# Side-chain swaps in a minibinder for L-dopachrome isomerase

Our target is L-dopachrome isomerase from Protostomia.

Target sequence: MPLFRIETNVPKSKVPDDFLKTTSKLIAKVLSKPESYCAVLIVPEQMMSFGGSTEPTGQASLMSIGQLGVAQNKVISAALFKHIEETLGIPQNRMYITFTDSPTSVVGYQGTTFHEIFG

Starting minibinder: SAEELAAIDEKQSEELLKEAKKLAKQSPEDMKIYRYFLSTFMEIKKSGISDKYKALKDGLEAFLDYLKSGGDPAKKAIVEAKLKKIVQSII

The predicted pose of the binder on its target:
Amino acid sequence: MPLFRIETNVPKSKVPDDFLKTTSKLIAKVLSKPESYCAVLIVPEQMMSFGGSTEPTGQASLMSIGQLGVAQNKVISAALFKHIEETLGIPQNRMYITFTDSPTSVVGYQGTTFHEIFG
Amino acid sequence: SAEELAAIDEKQSEELLKEAKKLAKQSPEDMKIYRYFLSTFMEIKKSGISDKYKALKDGLEAFLDYLKSGGDPAKKAIVEAKLKKIVQSII
């Protein structure tokens, strides 16, 4: 159930047409999880600043049930920052990505939680 | 190589599933656990997350050990813990 969200001041016209597709595949790869459980959201054209500047910036989060740890997050961070820079033109020093390792009890799916489905 | 090890683990998991099905058929509760392992195997195969086959194989070995014990509750707890870890790494 990986959830990736990015908000950015990059114009919609500069977001690659295949951004959702390429990002979904990357999230599945870096977490070693089925793509069918991955969800990706991009919100372009937002009023944002970073360090007092309105040059290209973003705010992103990756939530996952497991597969997020000290060593894993370093590798995942490197892959995500590279991908975002290559696709959106956001310099790696102009955004943050937060990682949230979630227990099954706090993730709802199909009218219940993953804790009820799987424990 | 990692790819060769994963292929061995996949084949062994498939063979263990066939054996587990035969032993689990006598109990609806045991068949429920078997179906979780089977669906997990099919998801790993469909999704190409081949690094998960090692954990699946280890879980299936524990499941067979439980089945051959005639339903030892301590062995069942081990199976459930292993299956939970595998599934959580996938969802």

Every structure and outcome you will meet here is a model's prediction, and none has been measured in an experiment.

## 1. Ile90→Asp

We begin with Ile90→Asp, in the binder's fourth helix, and predicted binding is weaker than for the starting design. The model cannot place either version on the target with confidence, so we have no contacts to explain why trading a hydrophobic side chain for a charged one hurts. We keep the starting design.

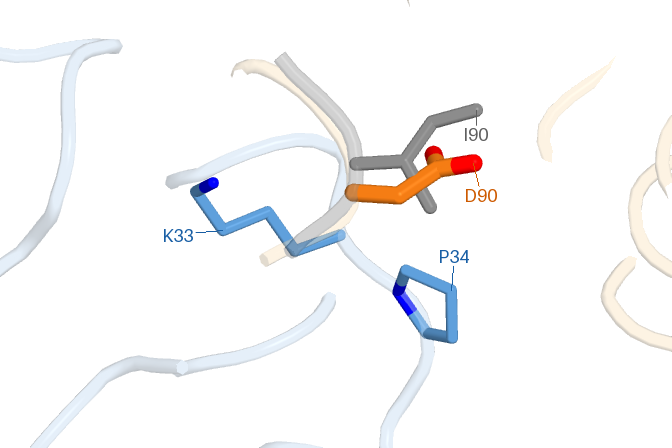
Ile90→Asp near target Lys33 and Pro34, with the old side chain in gray, the new one in orange and the target's residues in blue. Throughout, dashed lines are the polar contacts of just the one model drawn; the discussion ignores those that don't recur across predictions.

## 2. Val87→Trp/Ile91→Met

The pair Val87→Trp/Ile91→Met leaves the design less likely to bind, by the model. One swap puts a bulky ring on helix 4, and the other gives the binder's last residue a flexible, unbranched side chain. The binding arrangement remains uncertain, and we cannot divide the blame. Neither swap is kept.

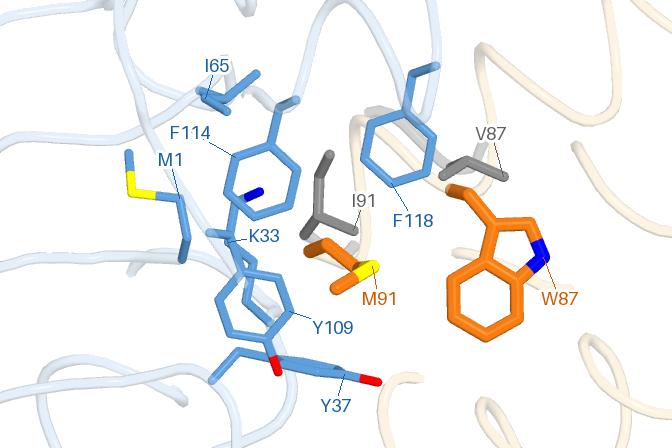
Val87→Trp/Ile91→Met, with target residues including Met1, Tyr37, Phe114 and Phe118.

## 3. Ile49→Thr/Ile90→Leu

With Ile49→Thr/Ile90→Leu, predicted binding is weaker. A binder loop residue becomes smaller and more polar, while the side chain on helix 4 only moves its branch point. These look like modest changes, but without a reliable complex we cannot trace the loss to any contact. The starting design is still the best design so far.

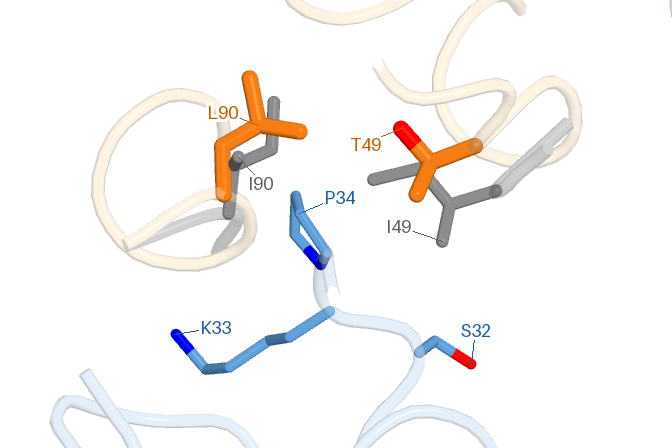
Ile49→Thr/Ile90→Leu, shown with target Ser32, Lys33 and Pro34.

## 4. Leu83→His

Now take Leu83→His, on helix 4: predicted binding is far stronger. The model now places the binder with confidence, yet His83 only grazes target Phe118.

So light a contact hardly explains so large a gain. Histidine offers a flat ring and hydrogen-bonding groups that leucine lacks, which may suit the edge of an interface, but that is an inference. We carry His83 forward.

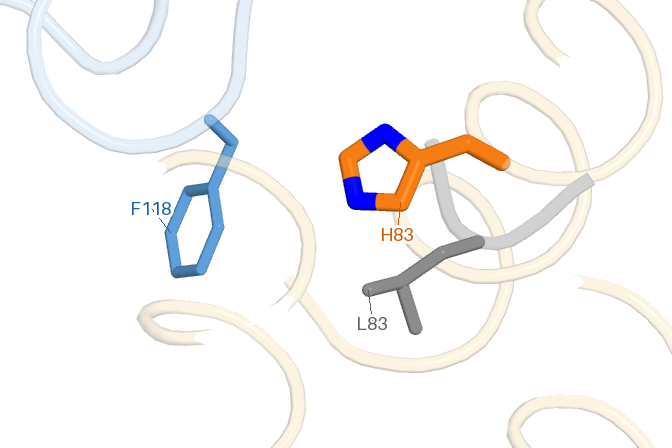
Leu83→His beside target Phe118.

## 5. Ser47→Phe

Ser47→Phe, on helix 2, leaves predicted binding about where it was. The binder's serine makes a hydrogen bond to target Tyr37, whereas phenylalanine lies against target Ser36 and Tyr37. Plausibly the added packing just pays for the missing bond. With nothing gained, we stay with Ser47.

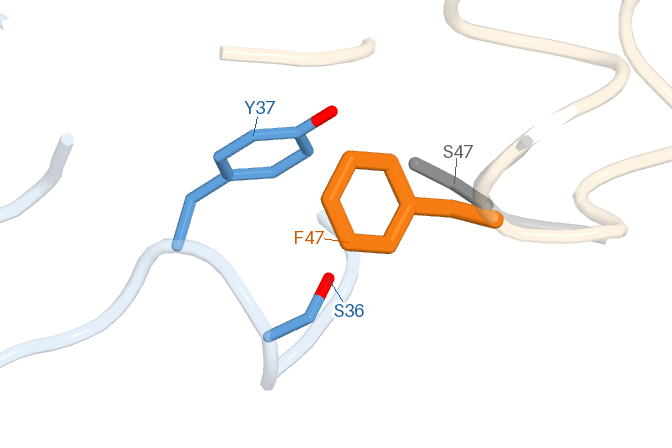
Ser47→Phe alongside target Ser36 and Tyr37.

## 6. Tyr36→Arg

When we make Tyr36→Arg on the binder's second helix, the modelled interface deteriorates sharply. Tyrosine rests against Ile117, Phe118 and Gly119, at the very end of the target chain. Arginine still reaches Phe118 and Gly119 but loses Ile117. A flexible, charged chain seems a poor substitute for a broad ring on this largely nonpolar surface, and Tyr36 stays.

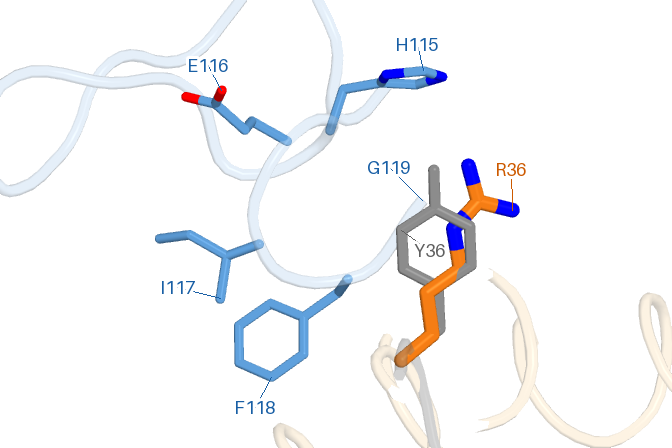
Tyr36→Arg against the target stretch from His115 to Gly119.

## 7. Ile91→Met

Here is Ile91→Met on its own, and predicted binding is weaker. The binder's last residue keeps its backbone-to-backbone hydrogen bond with target Met1, along with its contacts to Phe114 and Phe118. It picks up target Tyr37, but gives up the packing against Ile65 and the hydrogen bond from its backbone to Lys33.

Both side chains are hydrophobic, so shape is the likely issue: branched isoleucine may seat the end of the chain better. We retain Ile91.

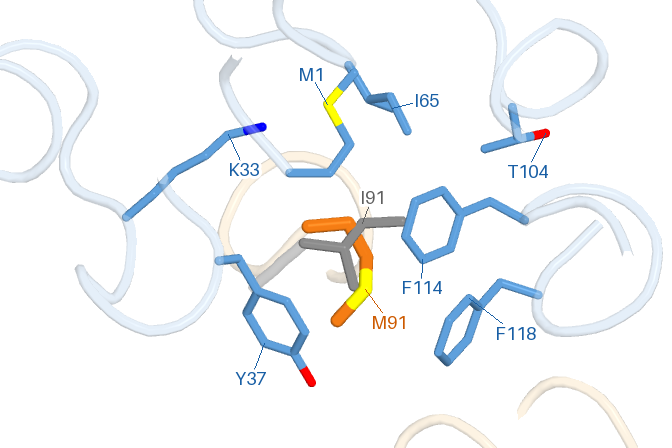
Ile91→Met among target residues including Met1, Lys33, Tyr37, Ile65, Phe114 and Phe118.

## 8. Glu43→Ile

The Glu43→Ile mutant is about as likely to bind, by the model, as the best design so far. From helix 2, glutamate forms a hydrogen bond with target Tyr37 and leans on both Tyr37 and Phe118. Isoleucine touches only Phe118. This suggests that the link to Tyr37 is dispensable, or that a more hydrophobic side chain makes up for it. The swap is not adopted.

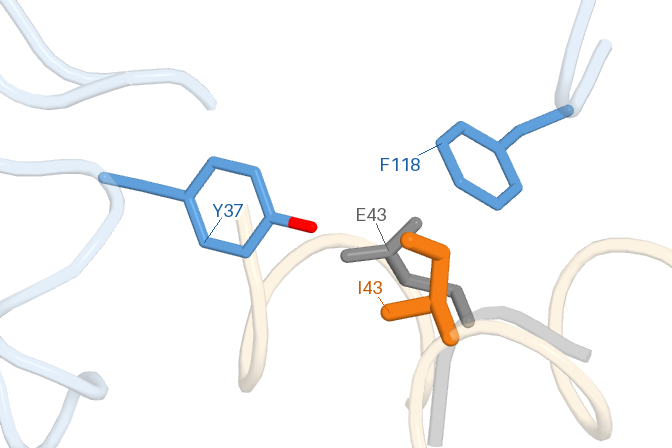
Glu43→Ile next to target Tyr37 and Phe118.

## 9. Glu43→Asp/Val87→Ile

Predicted binding is far weaker for Glu43→Asp/Val87→Ile. Beforehand, binder Glu43 engages target Tyr37 and Phe118, and binder Val87 also sits against Phe118. Afterwards, the model no longer settles on a trustworthy complex.

Notice how conservative these swaps look, with one carbon removed and one added. Aspartate is shorter and less favorable in a helix, and isoleucine might crowd Phe118, but this mutant cannot separate those possibilities. We discard both.

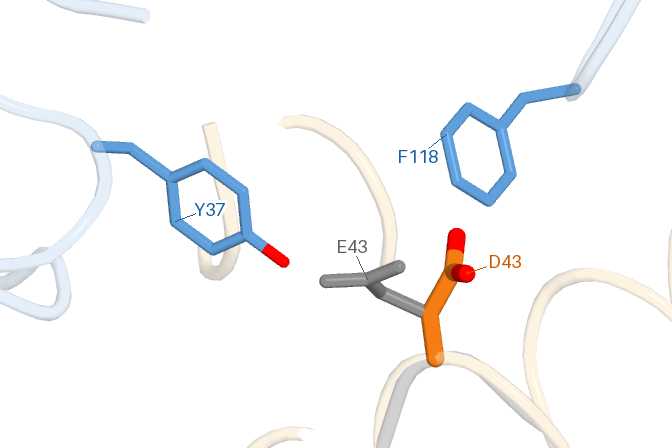
Glu43→Asp with target Tyr37 and Phe118, the mutant being superimposed on the earlier design's pose.

## 10. Glu43→Trp

Glu43→Trp makes no real difference to predicted binding. Tryptophan preserves a hydrogen bond to target Tyr37 and the packing against Tyr37 and Phe118, and it extends to target Tyr109 and Phe114 as well. Perhaps accommodating the large ring costs as much as it earns. Touching more of the target does not automatically help, and we leave this swap behind.

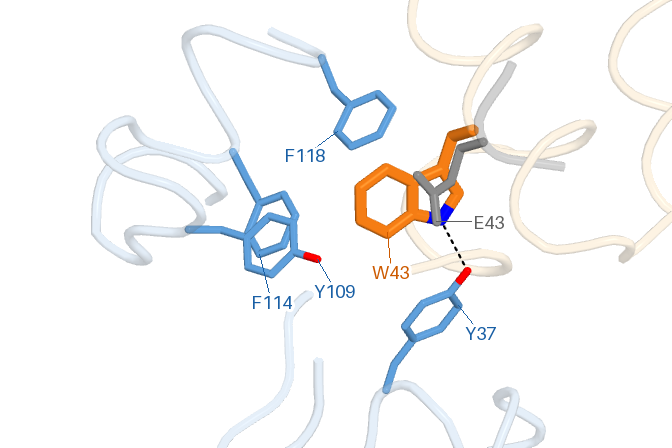
Glu43→Trp amid target Tyr37, Tyr109, Phe114 and Phe118.

## 11. Glu43→His

Try Glu43→His, and the modelled interface deteriorates. Histidine hydrogen-bonds to target Tyr37 and lies against Tyr37 and Phe118, just as glutamate does, so the contacts do not explain the loss. Set beside the isoleucine mutant, it tells us that this hydrogen bond is a poor guide to what binder position 43 needs. The best design so far is unchanged.

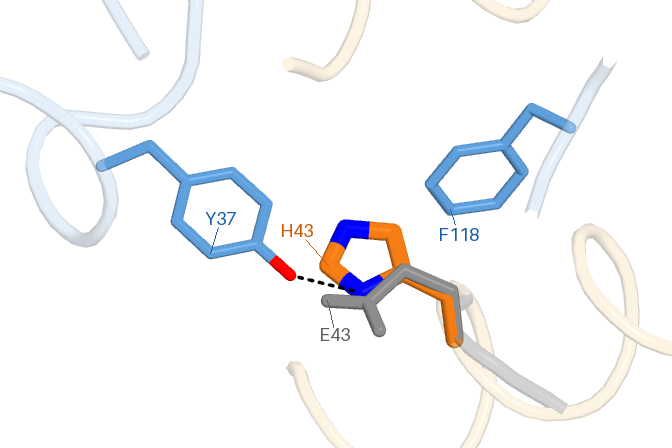
Glu43→His facing target Tyr37 and Phe118.

## 12. Val87→Gly

Val87→Gly makes the design much less likely to bind, by the model. The binder's valine presses against target Phe118, and with glycine the whole placement becomes uncertain. Glycine removes the hydrophobic side chain and also tends to loosen helices, so either the contact or helix 4 itself may be suffering. We hold on to Val87.

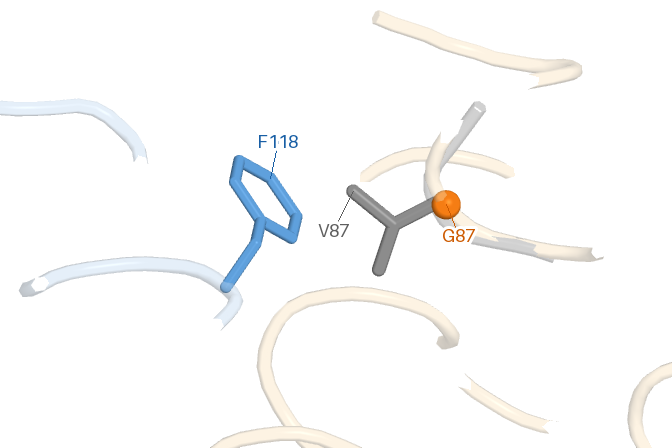
Val87→Gly near target Phe118.

## 13. Ser39→Asn/Glu43→Ala

With Ser39→Asn/Glu43→Ala, a turn apart on helix 2, the modelled interface improves. Asn39 does what serine did, making a hydrogen bond to the backbone of target Ile117 and nestling against Ile117 and Phe118. Ala43 keeps target Phe118 but lets go of Tyr37.

Now look further afield. Binder His83 gains a hydrogen bond to the backbone of target Phe118, and binder Ile90 comes to rest on target Tyr37, while binder Ser47 loses its hydrogen bond to that tyrosine. The binder seems to settle differently, bringing helix 4 into better contact. We cannot credit either swap alone, and both go forward.

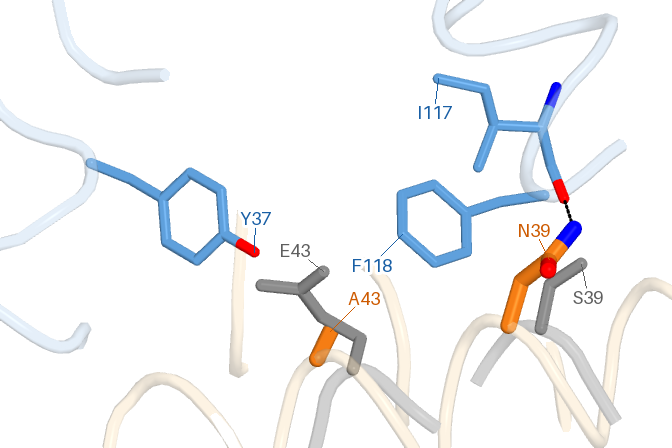
Ser39→Asn/Glu43→Ala with target Tyr37, Ile117 and Phe118.

## 14. Ile49→Ser

Ile49→Ser, in the loop after helix 2, gives stronger predicted binding. Isoleucine sits against target Pro34, whereas serine only brushes it, and binder Ser47 now makes contact with that proline. One reading is that a small polar residue suits this loop and lets the end of the helix approach the target. Ser49 joins the best design so far.

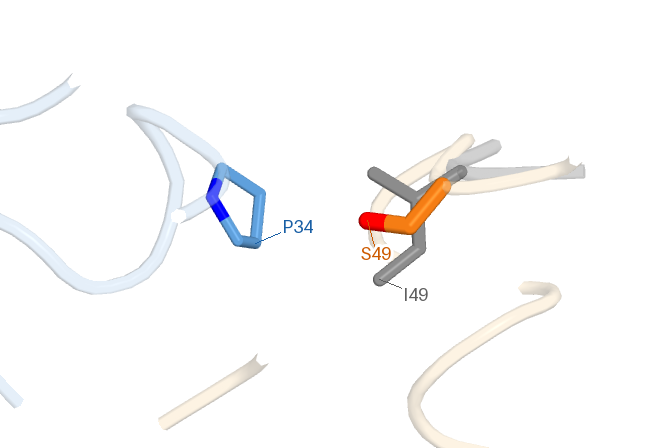
Ile49→Ser beside target Pro34.

## 15. Tyr36→Ala

For Tyr36→Ala, predicted binding is much weaker. Where the binder's tyrosine spans target Ile117, Phe118 and Gly119, alanine's methyl group reaches only Phe118. No charge is introduced this time, so the loss of covered surface is the simplest explanation. We keep the tyrosine.

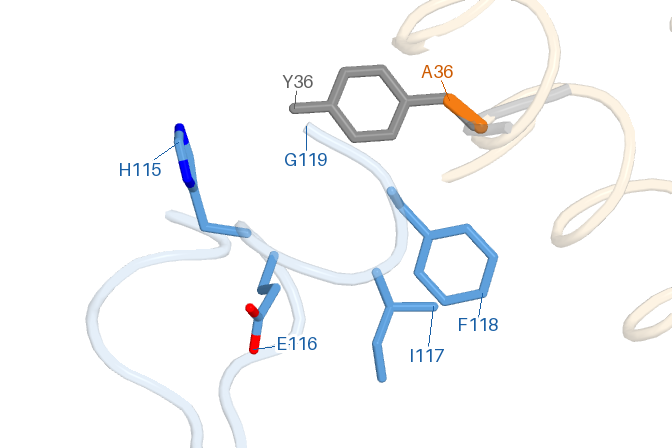
Tyr36→Ala opposite target residues His115 through Gly119.

## 16. Ala43→Val/Ile90→Phe

The modelled interface deteriorates badly with Ala43→Val/Ile90→Phe. Binder Val43 keeps target Phe118 and adds Tyr37. Meanwhile, binder position 90 leaves Tyr37 for target Pro34, and binder Ser47 loses its contact with that proline.

Since position 43 tolerated isoleucine and tryptophan earlier, you might suspect the phenylalanine. But those mutants had different neighbors, and neither of these swaps is tested alone. We take neither forward.

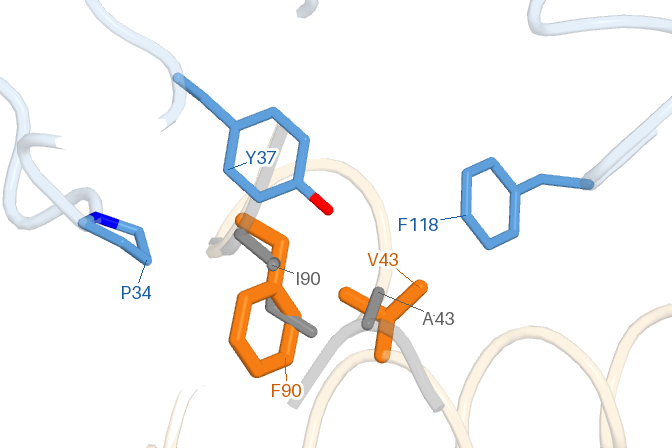
Ala43→Val/Ile90→Phe around target Pro34, Tyr37 and Phe118.

## 17. Tyr36→Phe

After Tyr36→Phe, predicted binding is essentially unchanged. Phenylalanine covers target Ile117, Phe118 and Gly119 just as tyrosine does. This is a clean comparison, because only the hydroxyl group is missing, and it suggests that the ring does the work. The best design so far retains Tyr36.

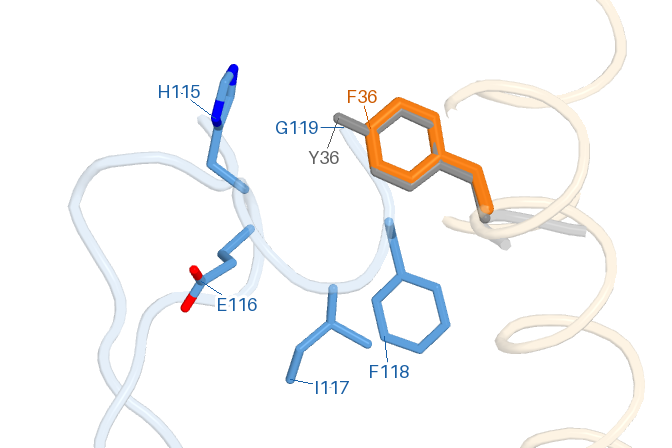
Tyr36→Phe with the target segment that includes Ile117, Phe118 and Gly119.

## 18. Tyr36→Val

Tyr36→Val yields a mutant that is less likely to bind, by the model. Valine holds on to target Phe118 but falls short of Ile117 and Gly119. The penalty is milder than with alanine, perhaps because valine offers more nonpolar bulk. Still, hydrophobicity without the reach of a ring appears insufficient, and we pass over this swap.

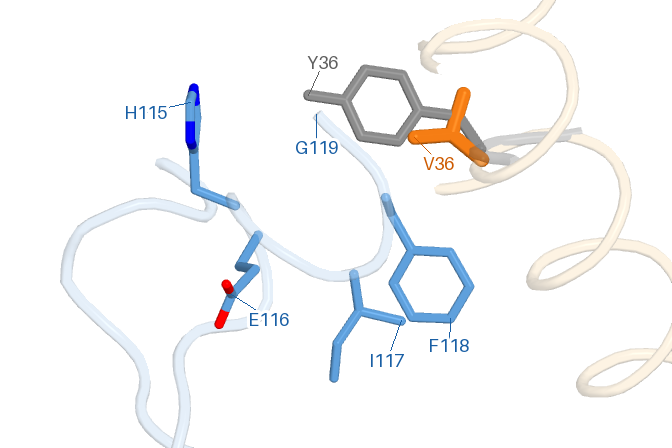
Tyr36→Val alongside target His115 through Gly119.

## 19. Tyr36→Arg/Ile90→Ala

Combine Tyr36→Arg/Ile90→Ala, and predicted binding is far weaker. Binder Arg36 again loses target Ile117 while keeping Phe118 and Gly119. Binder Ala90 only skims target Pro34 and Tyr37, where isoleucine rested against Tyr37, and the backbone of binder Ile91 loses its hydrogen bond to target Lys33.

Arginine alone was very costly in an earlier design, so it could account for much of this, and we cannot tell what alanine adds. Neither swap is kept.

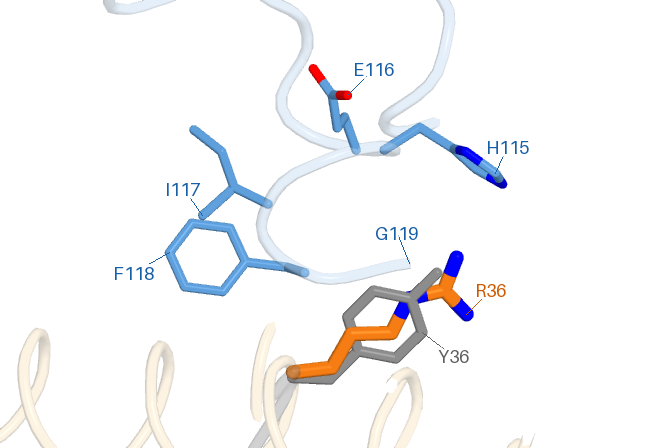
The Tyr36→Arg swap of this pair, with target His115 through Gly119.

## What this target wants from a binder

The best design overall is mutant 14, which differs from the start by Ser39→Asn/Glu43→Ala/Ile49→Ser/Leu83→His. Its predicted binding is far stronger than the starting design's, and the model is confident of its interface.

Final sequence: SAEELAAIDEKQSEELLKEAKKLAKQSPEDMKIYRYFLNTFMAIKKSGSSDKYKALKDGLEAFLDYLKSGGDPAKKAIVEAKHKKIVQSII

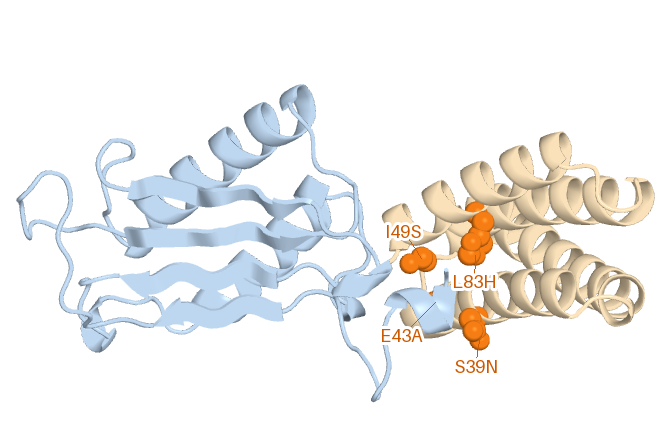
The whole final complex, with the target in pale blue, the binder in pale orange and the side chains that differ from the start as orange spheres.

So what should you take away? The predictions favor a binder that surrounds target Phe118, using Tyr36, Asn39, Thr40 and Ala43 from helix 2, His83 and Val87 from helix 4, and the terminal Ile91. Hydrogen bonds to the target's backbone accompany that packing, from Asn39 to Ile117, from His83 to Phe118 and from Ile91 to Met1. Nearby, the backbones of binder Gln88 and Ile91 bond to target Lys33, and both residues lie against target Ile65.

On the binder, the model prefers an aromatic ring at 36, either tyrosine or phenylalanine, and strongly prefers histidine to leucine at 83. It favors branched hydrophobic residues toward the end of the chain: valine at 87, isoleucine at 90 against target Tyr37, and isoleucine at 91. Asparagine at 39 and alanine at 43 are favored as a pair, and serine does better than isoleucine at 49, beside target Pro34.

The predictions argue against small or charged residues at 36, glycine at 87 and methionine at 91, and, without a structural explanation, against histidine at 43 and aspartate at 90. Nor do they reward bulk for its own sake: tryptophan at 43 and phenylalanine at 47 each touch more of the target and leave predicted binding no stronger.